Side-chain changes in a minibinder against a PTS EIIA type-2 domain

The target, a PTS EIIA type-2 domain-containing protein from Lactobacillaceae: MLNRNYIFTDISVSKSEKNLALDKIAELLAGPMNLSKDELLDGLLKREKEGTTGFTDGLAIPHATLQSLADPKVGVVTFDTPIEWDSLDGKGVRTAFVLLTPDNSKNNIHLKMLSQLSRNLMKEDFVKQIQDNLSNGDNLFKIVSSVVNNE

The starting minibinder, 70 residues long: SMTFAERKKKLALRLWFLLNVARDLLKKQPKYPEATKGPVKDLQDMFESLRPYASDETKAAFAEVIRMEQ

Predicted starting complex, target first:
Amino acid sequence: MLNRNYIFTDISVSKSEKNLALDKIAELLAGPMNLSKDELLDGLLKREKEGTTGFTDGLAIPHATLQSLADPKVGVVTFDTPIEWDSLDGKGVRTAFVLLTPDNSKNNIHLKMLSQLSRNLMKEDFVKQIQDNLSNGDNLFKIVSSVVNNE
Amino acid sequence: SMTFAERKKKLALRLWFLLNVARDLLKKQPKYPEATKGPVKDLQDMFESLRPYASDETKAAFAEVIRMEQ
Repeated sequence: MLNRNYIFTDISVSKSEKNLALDKIAELLAGPMNLSKDELLDGLLKREKEGTTGFTDGLAIPHATLQSLADPKVGVVTFDTPIEWDSLDGKGVRTAFVLLTPDNSKNNIHLKMLSQLSRNLMKEDFVKQIQDNLSNGDNLFKIVSSVVNNE
Repeated sequence: SMTFAERKKKLALRLWFLLNVARDLLKKQPKYPEATKGPVKDLQDMFESLRPYASDETKAAFAEVIRMEQ
């Protein structure tokens, strides 16, 4: 679900603007995830047009259901500056949790992942661990893997 | 500094957002009654603890996620 190759830190975007950040996210993740950049970007943008994916505490949760995806995938991208994302608390986004699911999964693995991630994102200490490791991809991998890859 | 009620309202808003993420990702999934008992139950427990502080919008989003799972 999450792989170390799906984690990118301190990413620069030419403007602090969410659609450019989503384009960069798609550029970074498409290769490692064996996805078309165009399909990934279109999925993320289509969802964003329905309403912001900017959460709280410098986090965003861009997400999409993708036809070419065989299994759920999670990516993590941190930015070197806050990105304007129309977040619920008005804060700029430094971390994107990218959640991708196939159109037609026949098991509950993504439901378990969603429940575990949601429970932890409600916890101040989990959010602080993310905030303290914006430049440390190895630590981000350990923190997030414990939530999304395991039972 | 934030009051206890304001803190609970913030938590309810965050839960609403996360339930909408779950709804978005579930909308094209087949039902798996046996497979969904655990993860959906965790979401229900989280929402029930925050229900008194939830907006009508948050309550509607939760109901929608539960309906899509069934």

The site ran from the target's loop around Phe55 and Asp57, across a strand bearing His63, to a loop around Lys106 and a helix carrying Leu111, Leu114, Ser115 and Met122. The binder covered it with its first two helices and the loop between them. All structures and binding effects here were computed, not observed in an experiment. Each trial changed the best design so far, called the parent sequence.

1. The first trial changed binder phenylalanine 17 to asparagine. From helix 1, the ring had rested against target Thr53, Gly54, Phe55, Ile61 and Leu88. The bottom line was far poorer predicted binding. The variant could not be placed on the target with confidence, so there were no new contacts to inspect. A small polar amide probably could not replace a broad ring on this largely nonpolar patch.

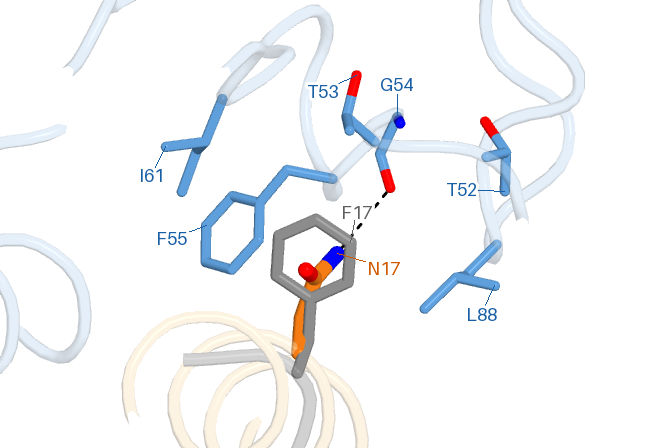
Phenylalanine 17 to asparagine near target Phe55, Ile61 and Leu88, with the old side chain gray, the new one orange and target residues blue. Throughout, dashed lines are the polar contacts of just the one model drawn; the discussion ignores those that don't recur across predictions.

2. Binder proline 39, which lay in helix 2 against target Leu111, Lys112 and Ser115, was changed to valine. This version outperformed the parent sequence in predicted binding, and the change was kept. Val39 contacted only target Leu111, while binder Tyr32 gained a contact with target Asn108. Proline lacks the backbone NH used in helical hydrogen bonds, so valine may have steadied the helix while still offering a nonpolar surface.

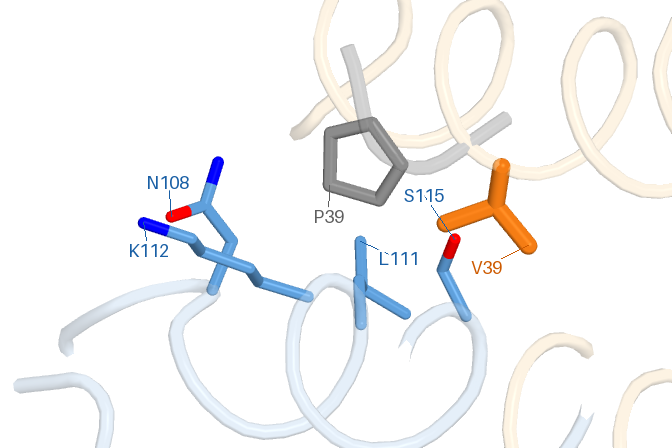
Proline 39 to valine, beside target Leu111, Lys112 and Ser115.

3. Two changes came together in binder helix 1: valine 21 to histidine and leucine 25 to serine. Val21 had touched target Ile61 and His63, and Leu25 had touched target His63, Leu99, Thr101 and Leu114. Carrying both, the binder was predicted to bind far worse than the parent sequence. No reliable bound arrangement emerged. Putting polar groups into the nonpolar middle of the interface was the likely problem, though neither change could be blamed individually.

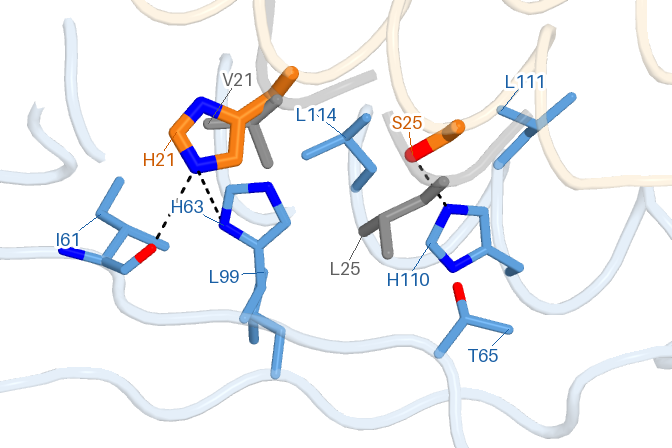
Valine 21 to histidine and leucine 25 to serine, among target Ile61, His63, Leu99 and Leu114.

4. Binder lysine 10, which formed a salt bridge from helix 1 to target Asp57, was changed to tyrosine. The binder bearing it performed about like the parent sequence in the predictions and was not kept. Tyr10 leaned on target Thr56, while binder Leu13 lost its contact with target Leu88. The new packing may have offset the losses, or the salt bridge may have been worth little.

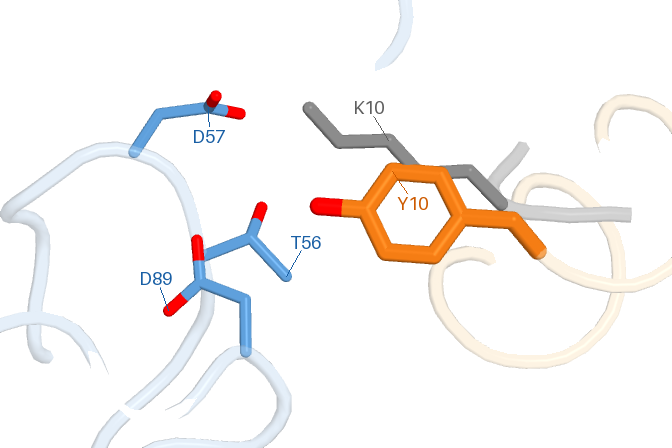
Lysine 10 to tyrosine, near target Thr56 and Asp57.

5. This trial changed binder tryptophan 16 to methionine and aspartate 24 to serine, both in helix 1. Trp16 had only grazed target Leu88. Asp24 had a salt bridge to target Arg47 and a hydrogen bond to target His63, though it sat near the like charge of target Glu50. The pair came out a loser for predicted binding. Met16 made no lasting contact, Ser24 merely brushed target Arg47, His63 and Thr65, and binder Gln29 lost a hydrogen bond to target His110. Losing the aspartate's interactions seemed the likelier cause, but it was not tested alone.

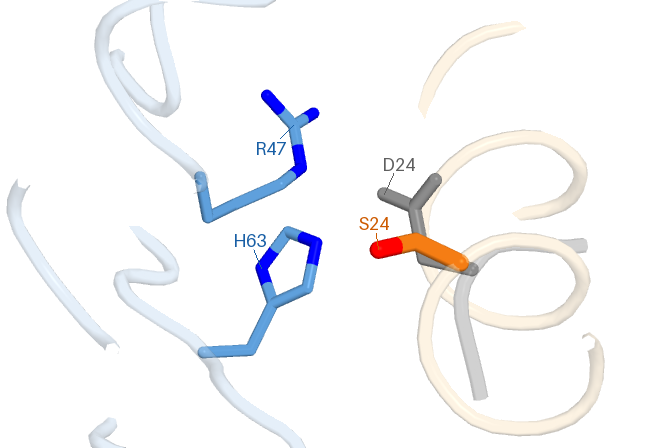
Aspartate 24 to serine, with target Arg47 and His63.

6. Binder phenylalanine 17 was changed to isoleucine, and leucine 43 to glycine. Phe17 had covered the patch around target Phe55, whereas Leu43, in helix 2, had scarcely reached target Ser118. The computed verdict was that binding worsened. Ile17 retained only target Phe55, and Gly43 had no stable contact. Binder Leu13 picked up target Thr56, but binder Val39 lost target Leu111. Reduced coverage at position 17 and a helix loosened by glycine could both have contributed.

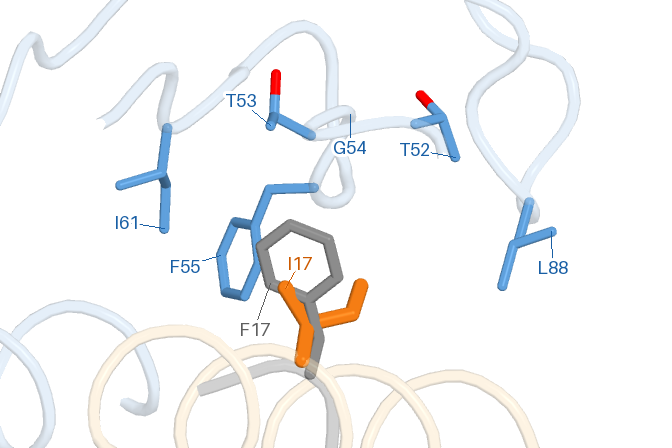
Phenylalanine 17 to isoleucine, against target Phe55, Ile61 and Leu88.

7. Next came binder leucine 11 to glutamine and glutamate 69 to leucine. Leu11, in helix 1, had rested on target Met122, while Glu69, in helix 3, had no consistent target partner. The upshot was improved predicted binding, and both changes were carried forward. Gln11 still lay against target Met122 and added a hydrogen bond to its backbone. Leu69 reached target Leu111, and binder Val39 gained target Ser115. Some contacts disappeared, including the salt bridge from binder Arg7 to target Glu124. The added hydrogen bond, the new nonpolar contact or both might have explained the gain.

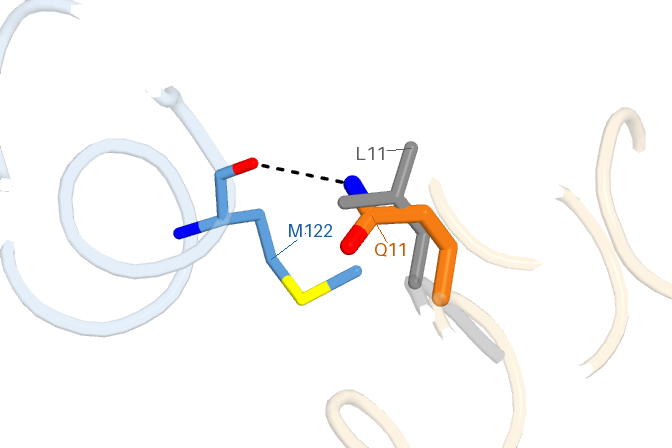
Leucine 11 to glutamine, beside target Met122.

8. Binder leucine 15, another helix 1 neighbor of target Met122, was changed to glutamine. This variant underperformed the parent sequence in modelled binding. Gln15 still touched target Met122, and binder Leu26 and Ala35 gained contacts with target Leu114 and Asn108, respectively, so the contacts did not readily explain the loss. Unlike Gln11, this amide found no hydrogen bond on the target, and it may have been partly shielded from water without compensation.

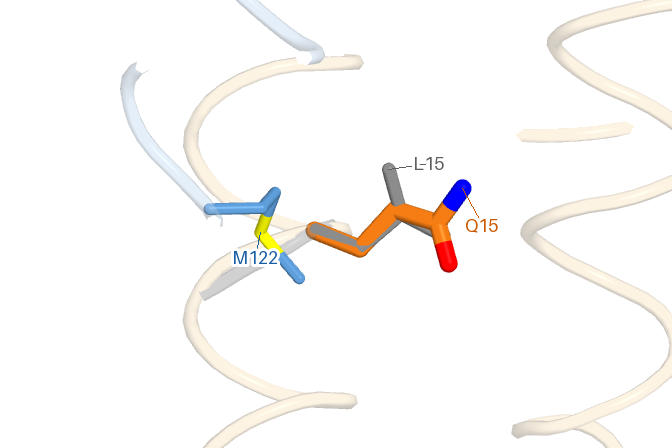
Leucine 15 to glutamine, beside target Met122.

9. Binder leucine 25 was changed to phenylalanine. The leucine had fitted among target His63, Leu99, Thr101 and Leu114. Carrying the ring, the binder was expected to bind worse than the parent sequence. Phe25 kept those partners except Leu114. Binder Val21 traded target Ile61 for Leu114, and binder Leu69 lost target Leu111. The rigid, bulkier ring probably disturbed how the binder sat, which suggested that shape mattered here as well as hydrophobicity.

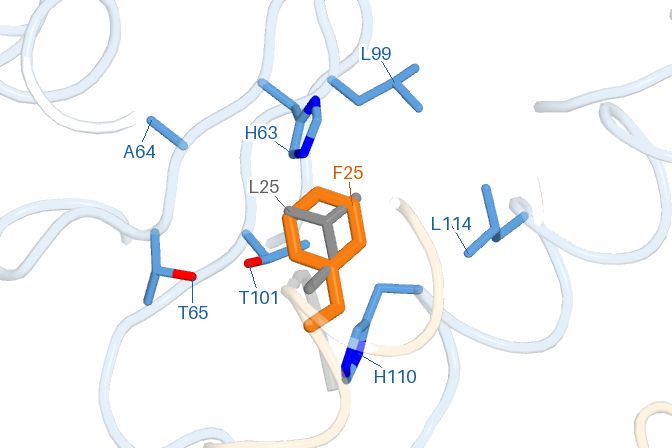
Leucine 25 to phenylalanine, among target His63, Leu99, Thr101 and Leu114.

10. Binder leucine 25 was changed to methionine, together with lysine 31 to isoleucine. Leu25 had the same partners as before, and Lys31, in the connecting loop, had no persistent target contact. The binder bearing both outperformed the parent sequence in the predictions and replaced it. Met25 lay against target His110 and Leu114, and its backbone hydrogen-bonded to His110, while Ile31 only skimmed target Asn108 and Leu111. Binder Gln29 and Pro30 gained hydrogen bonds to target Ser105 and Asn108, respectively, although helix 1 lost some packing elsewhere. Flexible methionine may have let the helix end and loop settle better, but its effect could not be separated from that of Ile31.

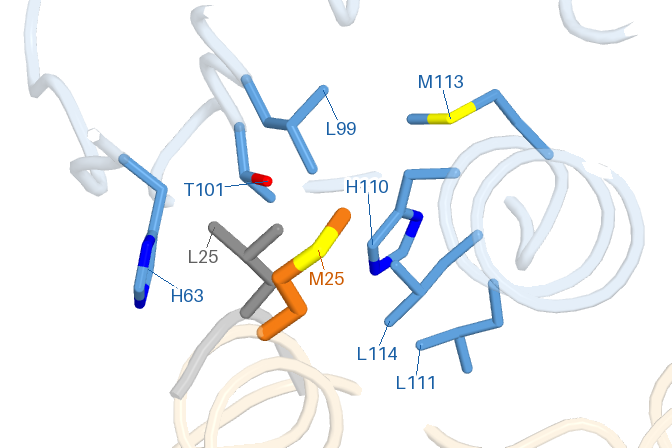
Leucine 25 to methionine, with target His63, Leu99, His110 and Leu114.

11. In binder helix 2, alanine 35 was changed to glutamate and methionine 46 to glutamate. Ala35 had lightly touched target Asn108 and Lys112, and Met46 had lain against target Ser118 and Arg119. The pair was about neutral for predicted binding and was not kept. Glu35 contacted target Asn107 and Lys112 and hydrogen-bonded to the backbone of target Asn108, whereas Glu46 hardly reached target Arg119 and Met122. Binder Met25 and Asp42 lost their hydrogen bonds to the target. Gains and losses plausibly cancelled, and neither glutamate formed a salt bridge despite the positive charges nearby.

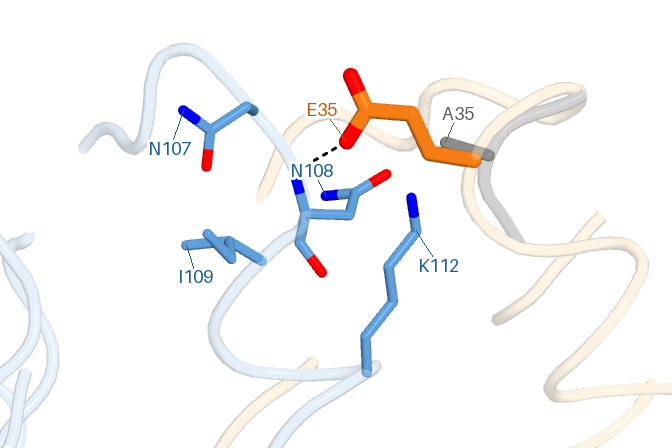
Alanine 35 to glutamate, near target Asn107, Asn108 and Lys112.

12. Binder tyrosine 32 was changed to asparagine. This loop residue had stretched along target Lys106, Asn107 and Asn108, with a hydrogen bond from its backbone to Asn108. The verdict was worsened predicted binding. Asn32 preserved that bond but lost the packing, and binder Gln29 exchanged its hydrogen bond to target Ser105 for a contact with target His110. The ring's broad surface therefore seemed to help hold the two loops together.

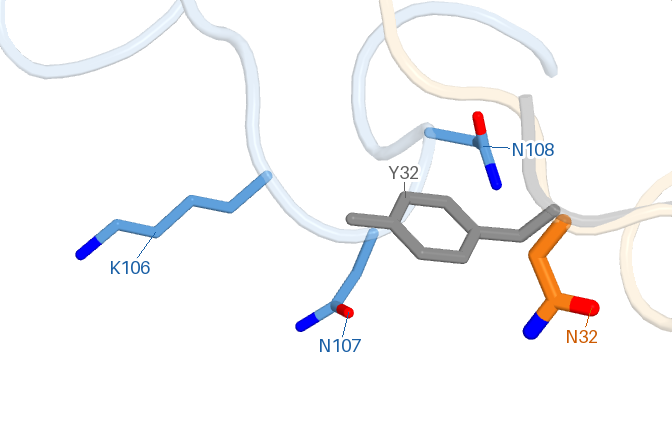
Tyrosine 32 to asparagine, along target Lys106, Asn107 and Asn108.

13. This trial changed binder phenylalanine 17 to aspartate and leucine 26 to tyrosine. Phe17 had occupied its usual patch, and Leu26, also in helix 1, had touched target Leu111. The bottom line was much poorer computed binding. Asp17 held on to target Phe55 alone. Tyr26 contacted and hydrogen-bonded to target His110 and Leu111, but binder Met25 lost its hold on His110. Replacing the ring with a charge on a nonpolar surface was probably costly, in keeping with trial 1, although Tyr26 may have shared the blame.

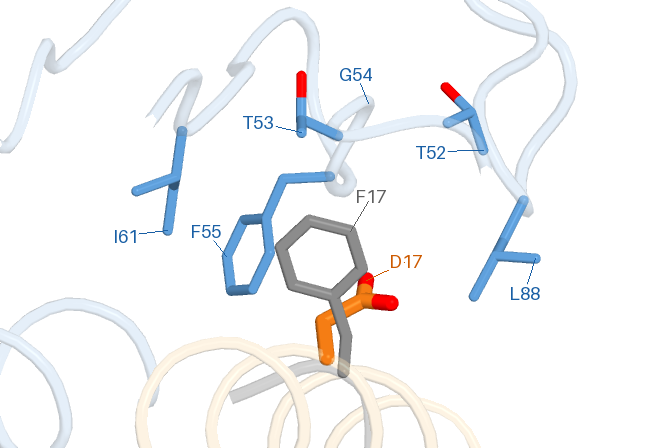
Phenylalanine 17 to aspartate, near target Phe55, Ile61 and Leu88.

14. Binder leucine 43, which by now had no regular contact with the target, was changed to phenylalanine. This design beat the parent sequence in predicted binding, and the change was carried forward. Phe43 settled against target Ser115 and Ser118, binder Asp42 added packing against target Ser115, and binder Leu15 regained target Met122. The larger side chain apparently bridged a gap between helix 2 and the target's helix that leucine could not span.

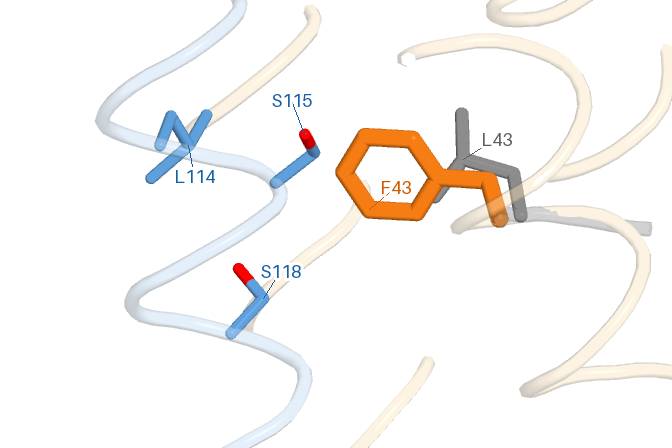
Leucine 43 to phenylalanine, facing target Leu114, Ser115 and Ser118.

15. Binder phenylalanine 17 was changed to threonine, and methionine 46 to tryptophan. Phe17 had spanned the patch around target Phe55, and Met46 had met target Ser118 and Arg119. With these changes, the binder was predicted to bind far worse than the parent sequence. Thr17 hydrogen-bonded to the backbone of target Gly54 and touched target Phe55 and Ile61, but lost Thr53 and Leu88. Trp46 added target Met122, which binder Leu15 lost. The new contacts probably could not make up for the missing ring at position 17, though the tryptophan's own effect remained unknown.

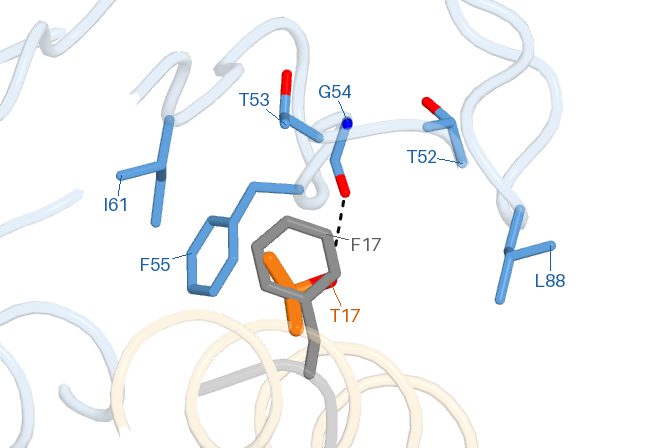
Phenylalanine 17 to threonine, with target Gly54, Phe55 and Ile61.

16. Binder valine 21, then touching target His63 and Leu114, was changed to isoleucine. The binder bearing it performed much like the parent sequence in modelled binding, so valine stayed. Ile21 kept both partners and reached target Ile61, while binder Asp24 lost packing against target Arg47. There seemed to be room for the extra carbon, but no net benefit.

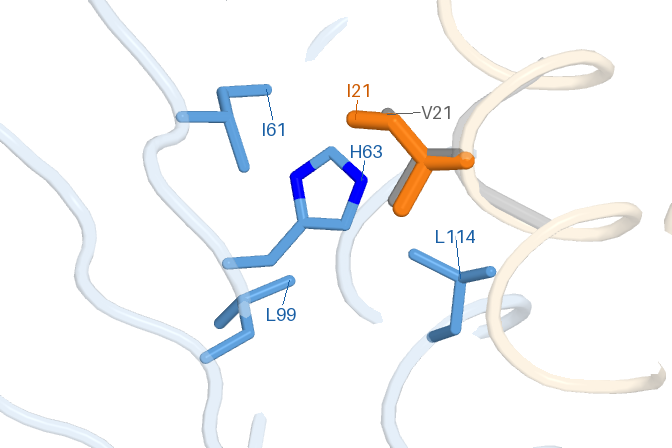
Valine 21 to isoleucine, among target Ile61, His63 and Leu114.

The best design overall came from trial 14 and was predicted to bind far better than the start. It carried leucine 11 to glutamine, leucine 25 to methionine, lysine 31 to isoleucine, proline 39 to valine, leucine 43 to phenylalanine and glutamate 69 to leucine.

Its sequence: SMTFAERKKKQALRLWFLLNVARDMLKKQPIYPEATKGVVKDFQDMFESLRPYASDETKAAFAEVIRMLQ

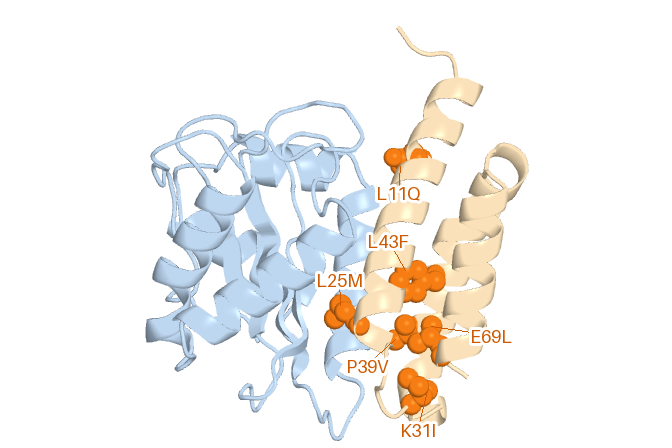
The whole final complex, with the target pale blue, the binder pale orange and side chains that differ from the start as orange spheres.

Against this target, the predictions favored a nonpolar face on binder helix 1, anchored by Phe17 over target Phe55, Ile61 and Leu88. Along that face they favored leucine at 15, valine or isoleucine at 21, and a flexible nonpolar chain at 25, where methionine was tested only alongside Ile31. Polar contacts flanked it: binder Arg14, never varied, paired with target Asp57, and binder Asp24 with target Arg47. Binder Gln11 bonded to the backbone of target Met122, though it shared its credit with Leu69.

Elsewhere on the binder, the predictions favored tyrosine at 32 against the target's loop, and valine at 39 and phenylalanine at 43 against the target's helix. The things to avoid were smaller or polar replacements for Phe17, glutamine at 15, phenylalanine at 25, polar residues at 21 and 25 together, asparagine at 32, proline at 39 and probably the loss of Asp24.